Biochemist: What is the starting design, and how does it sit? I have a 119-residue nanobody and its target, an Htaa domain-containing protein from an unclassified Microbacterium.

Target: MTRGLTWGLKRSFRDYVAGIDDGRETADGGARIDGAGFFFPLAHEGEVVRFSGRVALSAYSGLLELRIEDPWVEREGEGWVLTILDPTSRSQPRARLPLCVLTETDSADDGDDGRGFRTLETRLAPSGARLFDGVYVPGSLLDPVRFVGVQPPSEIAAATRG

Nanobody: EVQLVESGGGVVQPGGSLRLSCAASGSTFGMIAMAWYRQAPGKQRELVALINAAGRTKSADSVKGRFTISRVNAKDTVYLQMNSLRPEDTALYYCYMPKATEDGILKYWGQGTLVTVSS

This is the structural model for those sequences.
């Protein structure tokens, strides 16, 4: 079982891009695209859980463009933030951009753990909304992320302190 | 619900100019883009020009330098300024707006406005 993060982004948006004449999705750096969505392999497990790889969506000769590179997940308050390499950063090292806020799902009082899969509700962060050029606003619901063979940071941190 | 209403079409001599307007009645919140398409007799509908929510634009190569798409600050009206018109620009021009909603992408089309370029 390959450990990583699966994410559908937003199914309706991906379907729309696929319907555009020059619409395409590409993956590299170990990331994959299949019927279930995007997959980013696990790179490092720690206080920040790091995934690697790059997925890009494009259409309209580049007027529609979205790049998700090296998603990392870290604890923030009662939830988590998913960050990516900022596609506009020219700094070294490249800056990270908070893309999404992650929270427990609707039956999350008990959580869904112990089976090697964990699904979190995913909403667009303010800085992530800029990447969508106003198509989705901050707080917009996206497809949930799913952790495969790894837990989000606070689950691991709480267990090791024990 | 959004309705798109085009206006500004007509008959013009080669080398002339026209300005098309597309007014949206209803909310444009969540729009991916607003675009002009055209369809000449016997041809497939083709993209002419597109403006995204951030105001960036793209035009088809066949109209580059001659046609300019723009949007009013209220974001409910889009224009196509067409200069140096040629007979091959004769077509029915449609306004198009794909709009993201919580449940999917809705695709709105206007009824079209006819542009005829003839000597």
């Amino acid at each position: 079982m390959t450990r990583g993060l699966t994410w559908g982004l937003k199914r309706s948006f991906r379907d729309y891009v696929a319907g555009i004449d020059d619409g395409r999705e590409t993956a590299d750096g170990g990331a994959r695209i299949d019927g279930a969505g995007f997959f980013f392999p696990l790179a490092h497990e720690g206080e920040v859980v790091r995934f690697s790889g790059r997925v890009a969506l494009s259409a309209y000769s580049g007027l529609l463009e979205l790049r998700i590179e090296d998603p990392w997940v870290e604890r923030e308050g009662e939830g988590w933030v998913l960050t990516i390499l900022d596609p506009t950063s020219r700094s070294q090292p490249r800056a990270r951009l908070p893309l999404c806020v992650l929270t427990e799902t609707d039956s999350a009082d008990d959580g869904d753990d112990g089976r090697g899969f964990r699904t979190l509700e995913t909403r667009l962060a303010p800085s992530g909304a800029r990447l969508f050029d106003g198509v989705y606003v901050p707080g917009s619901l996206l497809d949930p992320v799913r952790f495969v063979g790894v837990q989000p940071p606070s689950e691991i941190a709480a267990a090791t302190r024990g | 619900e959004v309705q798109l209403v085009e206006s500004g079409g007509g008959v013009v001599q080669p080398g002339g100019s026209l300005r098309l307007s597309c007014a949206a009645s209803g909310s444009t919140f969540g729009m991916i883009a607003m675009a002009w398409y055209r369809q000449a007799p016997g041809k497939q509908r083709e993209l002419v020009a597109l403006i995204n929510a951030a105001g960036r634009t793209k035009s088809a190569d066949s109209v580059k330098g001659r046609f300019t798409i723009s949007r009013v600050n209220a974001k409910d009206t889009v224009y196509l300024q067409m200069n140096s018109l040629r007979p091959e620009d004769t077509a029915l021009y449609y306004c198009y707006m794909p709009k993201a909603t919580e449940d999917g992408i809705l695709k709105y089309w206007g009824q079209g406005t006819l542009v005829t370029v003839s000597s």

Structural biologist: All structures and binding outcomes here are computed, not measured. Numbering is sequential along each chain, not by an antibody scheme. The nanobody's CDR1 meets target Tyr16, Val135 and Val137. CDR2 covers target Tyr60, Ser61 and Leu63 and forms a salt bridge to Asp133. CDR3 reaches target Lys10, Ser12, Tyr16 and Tyr136.

Biochemist: Is the first round, R56Y/Y96R/G104L, likely to strengthen binding?

Structural biologist: No, it probably weakens it greatly. In the parent sequence, Arg56 hydrogen-bonds to the target's Leu63 backbone and pairs with Asp133, while Tyr96 and Gly104 graze target Tyr16 and Ser12. Tyrosine cannot replace that salt bridge, but the variant has no reliable pose, and no single substitution can be blamed.

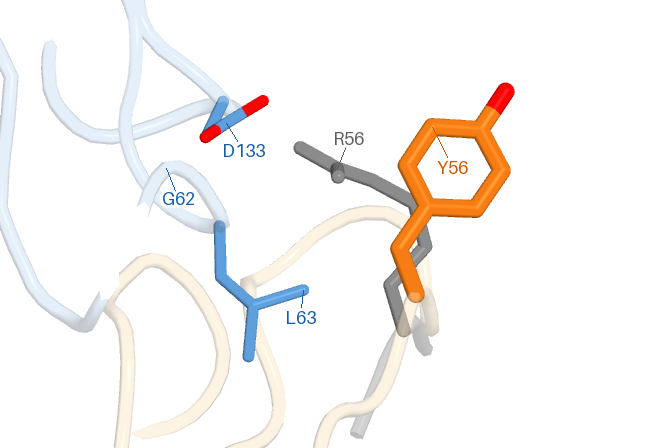
R56Y beside target Gly62, Leu63 and Asp133, with the old side chain gray, the new one orange and target residues blue. Throughout, dashed lines are the polar contacts of just the one model drawn; the text follows the consensus of the predictions, so the two can differ.

Biochemist: Would F29I make a stronger or a weaker candidate?

Structural biologist: Much weaker, it seems. Phe29 in CDR1 rests against target Val137, and with isoleucine no convincing complex emerges. Both are hydrophobic, so the ring's reach or flat shape may matter.

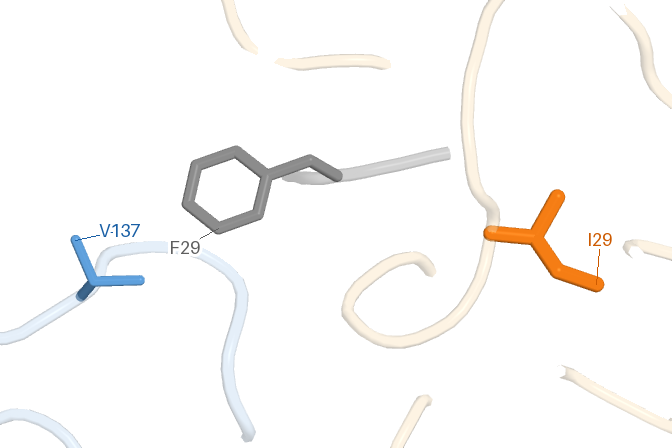
F29I near target Val137, with the variant laid onto the earlier pose.

Biochemist: Which better describes G30Y: a stronger binder than the parent sequence, or a weaker one?

Structural biologist: A far weaker one, by prediction. Gly30 in CDR1 skims target Gly134 and Val135, and the tyrosine variant cannot be placed with confidence. Perhaps there is no room for a ring, or the loop needs glycine's flexibility.

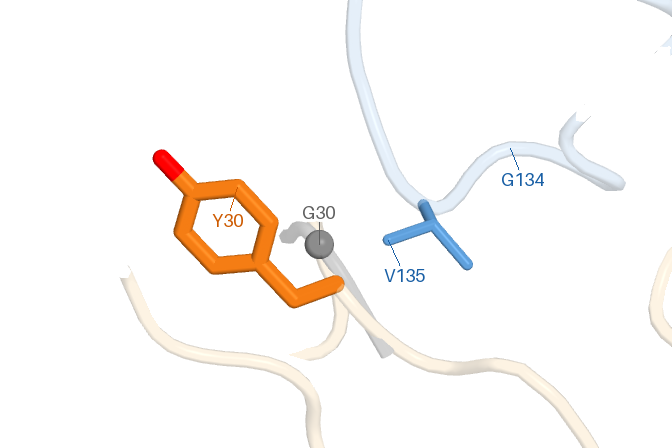
G30Y near target Gly134 and Val135.

Biochemist: With L50I/R56I/P98I, would binding suffer?

Structural biologist: Yes, it is predicted to suffer badly. Leu50 lies against target Tyr60 and Leu63, Pro98 against Tyr16, and Arg56 supplies the salt bridge. Isoleucines remove that charge and branch close to the backbone, but without a dependable pose the cause stays open.

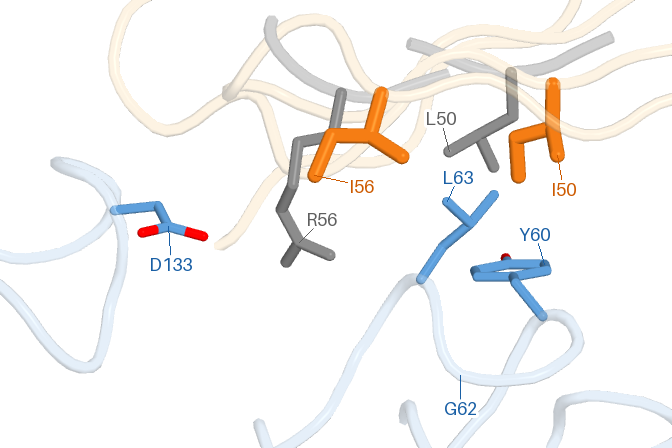
R56I and L50I near target Tyr60, Gly62, Leu63 and Asp133.

Biochemist: Would you expect A100P to destabilise the complex?

Structural biologist: Yes, probably severely. Ala100 in CDR3 nestles against target Tyr136, and the proline variant finds no trustworthy pose. Proline restricts the backbone and removes its amide hydrogen, which may distort the loop.

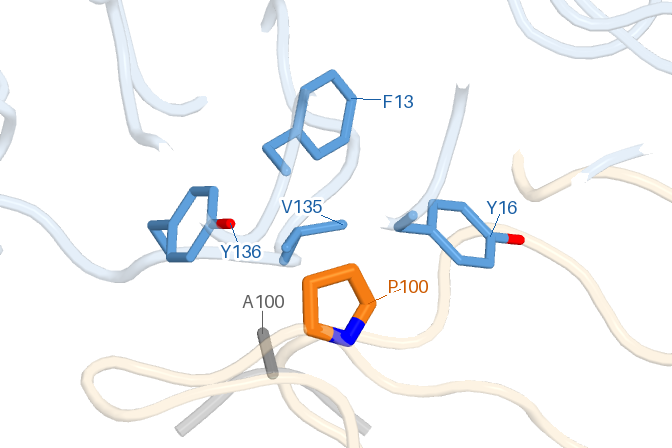
A100P among target Phe13, Tyr16, Val135 and Tyr136.

Biochemist: How would you characterise the impact of A33V on the bound state?

Structural biologist: It is stabilised in the prediction. Ala33 in CDR1 has no consistent target contact, whereas valine reaches target Tyr60. Its extra methyl groups plausibly fill a gap beside the ring. A33V joins the parent sequence.

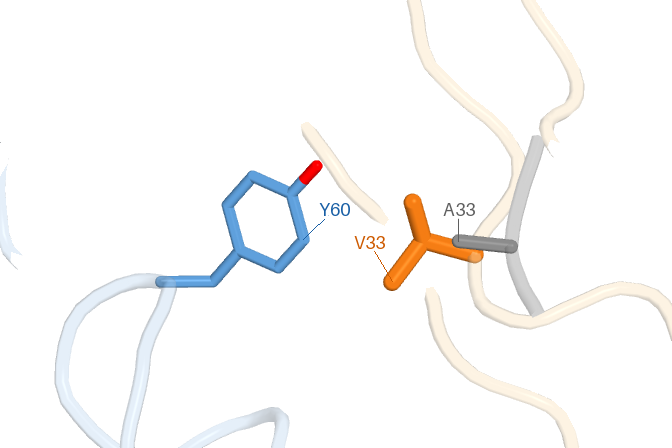
A33V beside target Tyr60.

Biochemist: Is N52K/G104W/I105L likely to strengthen binding?

Structural biologist: No, it probably weakens it sharply. Asn52 now only brushes target Leu63 and Asp133; lysine hydrogen-bonds to the former's backbone and forms a salt bridge with the latter. Trp104 still just grazes target Ser12, and Leu105 keeps Tyr16 but loses isoleucine's packing against Ser12. The binder's Thr101 gains a backbone hydrogen bond to Ser12, while its Lys58 and Lys107 stop packing against Leu63 and Tyr16. New polar contacts evidently guarantee nothing.

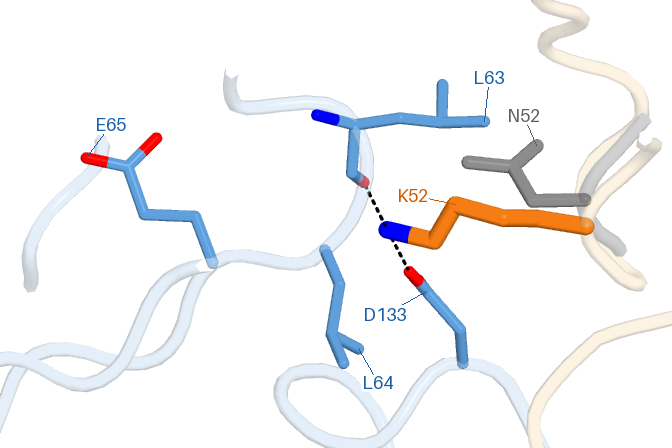
N52K near target Leu63, Leu64, Glu65 and Asp133.

Biochemist: Would G104E/K107E be a stronger or a weaker candidate?

Structural biologist: Stronger, it seems, and both substitutions carry forward. In CDR3, Glu104 skims target Ser12 as glycine does, and Glu107 touches target Tyr16 more lightly than lysine. The binder's Tyr96 gains a hydrogen bond to Tyr16. That bond or the added negative charge may help, but neither substitution can take sole credit.

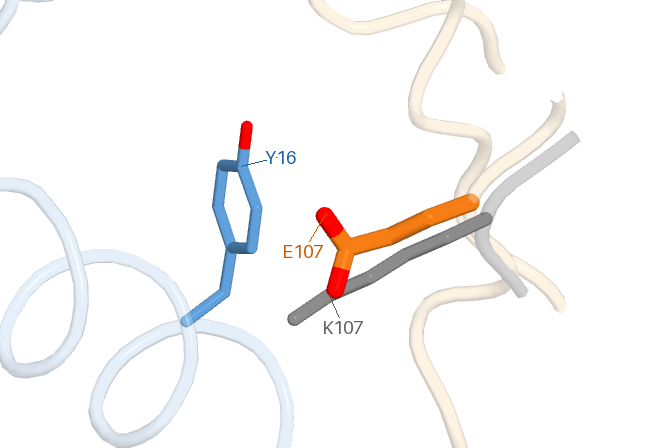
K107E beside target Tyr16.

Biochemist: Is I105V a stronger binder than the parent sequence, or a weaker one?

Structural biologist: Neither; it is predicted to bind equivalently, so the parent stays. Ile105 contacts target Ser12 and Tyr16, and the shorter valine retains Tyr16. Isoleucine's extra carbon appears dispensable.

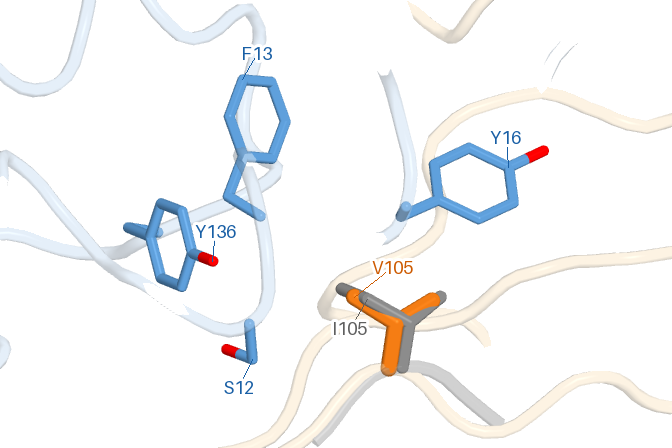
I105V among target Ser12, Phe13, Tyr16 and Tyr136.

Biochemist: With K58L/I105V, would binding suffer?

Structural biologist: No, it should hold steady, leaving the parent unchanged. Lys58 in CDR2 hydrogen-bonds to the target's Ser61 backbone and lies along Ser61 and Leu63. Leucine gives up the bond and contacts Tyr60 and Ser61. Val105 again keeps only target Tyr16.

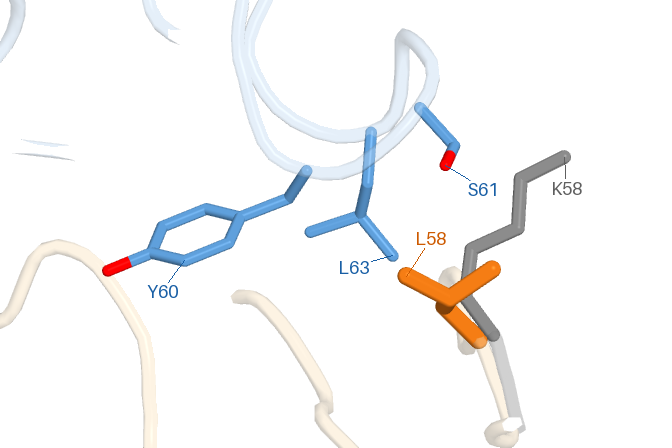
K58L near target Tyr60, Ser61 and Leu63.

Biochemist: Would you expect K58L alone to destabilise the complex?

Structural biologist: No, stability likely stays the same, as does the parent sequence. Leucine sits against target Tyr60, Ser61 and Leu63. Added hydrophobic contact may offset the loss of lysine's hydrogen bond.

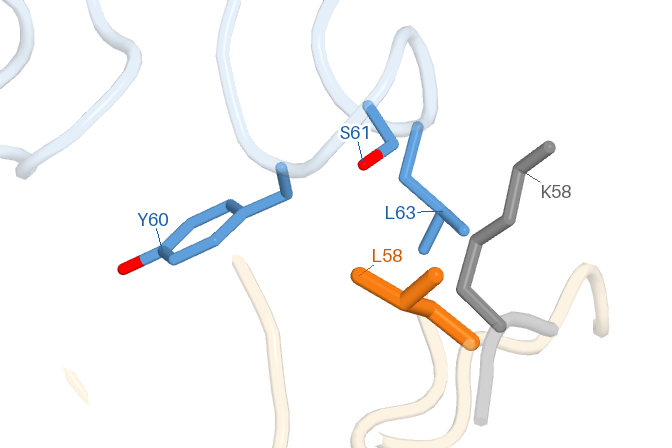
K58L alone beside target Tyr60, Ser61 and Leu63.

Biochemist: What does F29M/M31W/I105W do to the bound state?

Structural biologist: It is heavily destabilised in the model. Met29 loosens phenylalanine's hold on target Val137, and Trp31, like methionine, makes only glancing contact near Val135. Trp105 extends beyond target Ser12 and Tyr16 to Phe13 and Val135 and hydrogen-bonds to Tyr136, yet the binder's Arg56 loses its salt bridge. Losing Phe29 is a plausible cause, given F29I, though the added bulk could contribute.

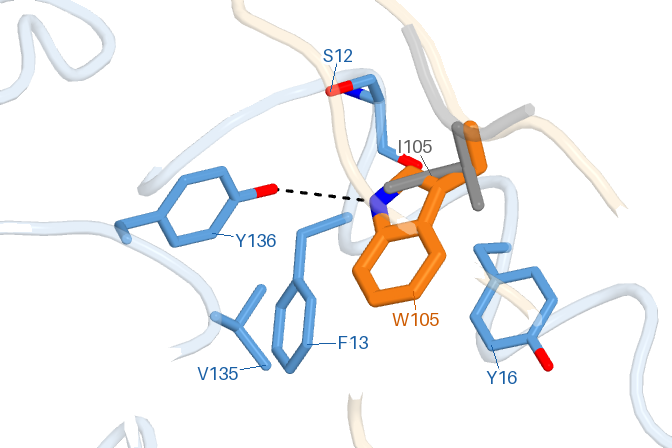
I105W among target Ser12, Phe13, Tyr16, Val135 and Tyr136.

Biochemist: Is G30S/I32V/R56V likely to strengthen binding?

Structural biologist: No, it probably weakens it considerably. Ile32 spans target Tyr16, Leu64 and Val135, whereas valine merely brushes Gly134. Ser30 loses glycine's light contacts, and Val56 cannot pair with target Asp133. The binder's Ala100 picks up Val135, apparently too little to compensate for these combined losses.

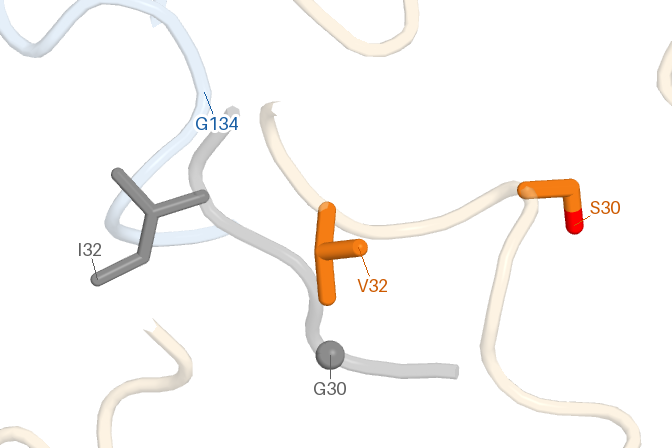
I32V and G30S near target Gly134, with the old binder laid onto the new pose.

Biochemist: Would E104D be a stronger or a weaker candidate?

Structural biologist: Neither; it seems equivalent, and Glu104 stays. Both acids only skim target Ser12, so with the charge preserved, length appears to matter little.

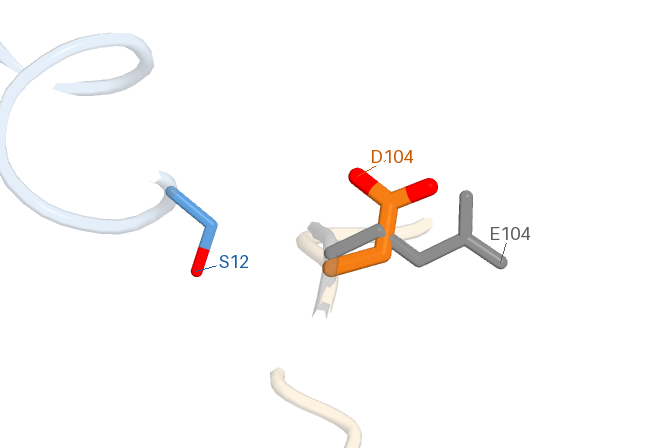
E104D beside target Ser12.

Biochemist: Is L50M/T57S a stronger binder than the parent sequence, or a weaker one?

Structural biologist: The prediction puts them level, so the parent stands. In CDR2, methionine keeps leucine's contacts with target Tyr60 and Leu63, and serine grazes Leu63 as threonine does. The binder's Ala100 gains Val135, while Asn52 stops packing against Leu63 and Arg56 loses its salt bridge. That bridge therefore looks expendable here.

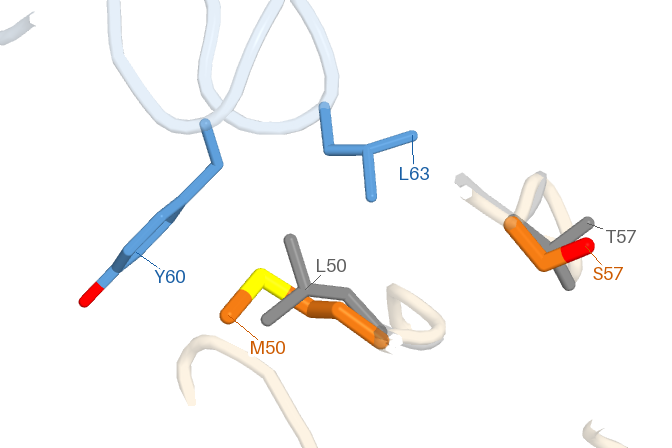
L50M and T57S near target Tyr60 and Leu63.

Biochemist: With G30L/Y96L, would binding suffer?

Structural biologist: Yes, markedly, the prediction says. Leu96 has no hydroxyl to bond with target Tyr16 and loses contact. Leu30 skims target Gly134 but no longer Val135. The binder's Ala53 and Ala100 gain Asp133 and Val135, while Arg56 loses its bridge and Ile105 slips from Ser12. Either substitution could be responsible, though every variant replacing Gly30 fares poorly.

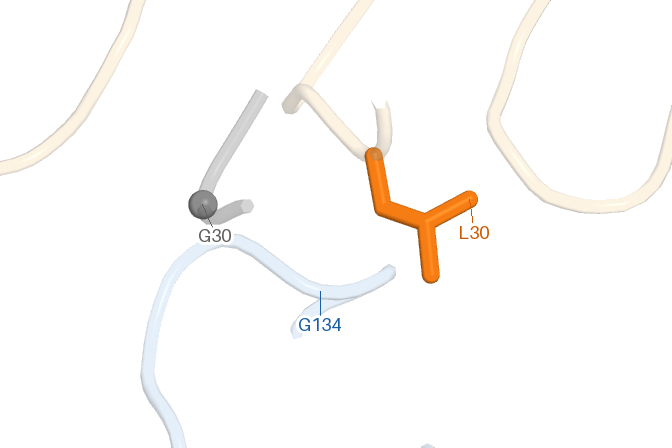
G30L near target Gly134, with the old binder laid onto the new pose.

Biochemist: Would you expect K58L/P98A/I105V to destabilise the complex?

Structural biologist: No, it is likely stabilised, and all three substitutions are kept. Leu58 trades lysine's hydrogen bond for contact with target Tyr60 and retains Leu63. Ala98 preserves proline's contact with target Tyr16, and Val105 meets both Ser12 and Tyr16. The binder's Ile32, Val33 and Ala54 gain Phe13, Leu64 and Asp133, respectively. Since K58L/I105V is neutral, P98A appears to make the difference in this background, perhaps by letting CDR3 settle more closely.

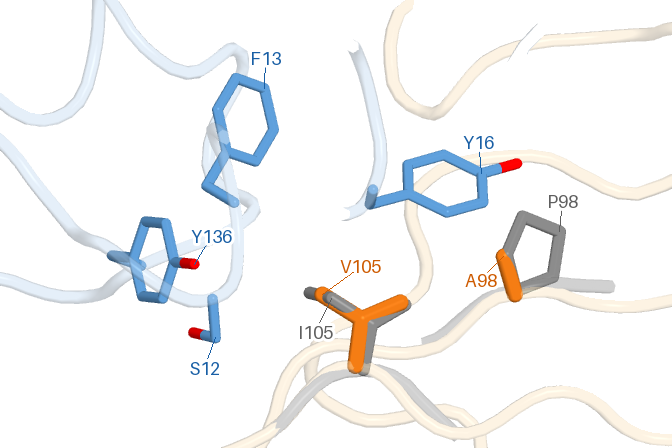
I105V and P98A near target Ser12, Phe13, Tyr16 and Tyr136.

Biochemist: Which design is best overall?

Structural biologist: That one, carrying A33V/K58L/P98A/G104E/I105V/K107E. Its modelled interface is confident, and its predicted binding is far better than the starting design's.

Final sequence: EVQLVESGGGVVQPGGSLRLSCAASGSTFGMIVMAWYRQAPGKQRELVALINAAGRTLSADSVKGRFTISRVNAKDTVYLQMNSLRPEDTALYYCYMAKATEDEVLEYWGQGTLVTVSS

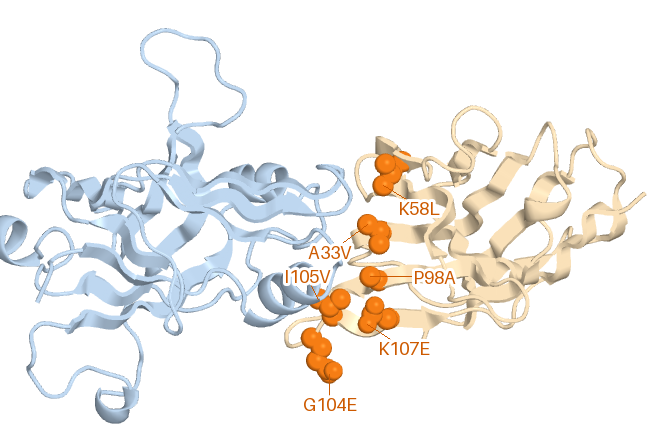
The whole final complex, with the target pale blue, the binder pale orange and side chains that differ from the start as orange spheres.

Biochemist: So what does this target want from a binder?

Structural biologist: The predictions favor closely fitted hydrophobic side chains. In CDR1, that means Phe29 against target Val137, Ile32 among Phe13, Tyr16, Leu64 and Val135, and Val33 against Tyr60 and Leu64. In CDR2, Leu50 and Leu58 cover target Tyr60 and Leu63, with methionine tolerated at 50 and lysine at 58, while Asn52 hydrogen-bonds to the Leu63 backbone.

In CDR3, they favor compact Ala98 and Val105 against target Tyr16, Tyr96 hydrogen-bonding to it, and Ala100 against Tyr136. The backbone of the binder's Glu102 bonds to target Lys10, and acids at 104 and 107 help as a pair.

They disfavor isoleucine at 29, tyrosine at 30 and proline at 100. Other replacements of Phe29 or Gly30, changes to Ile32, Arg56 or Tyr96, and bulky hydrophobes at 104 or tryptophan at 105 fare poorly only in combinations, so those warnings are less certain. Extra contacts or salt bridges do not by themselves improve predicted binding.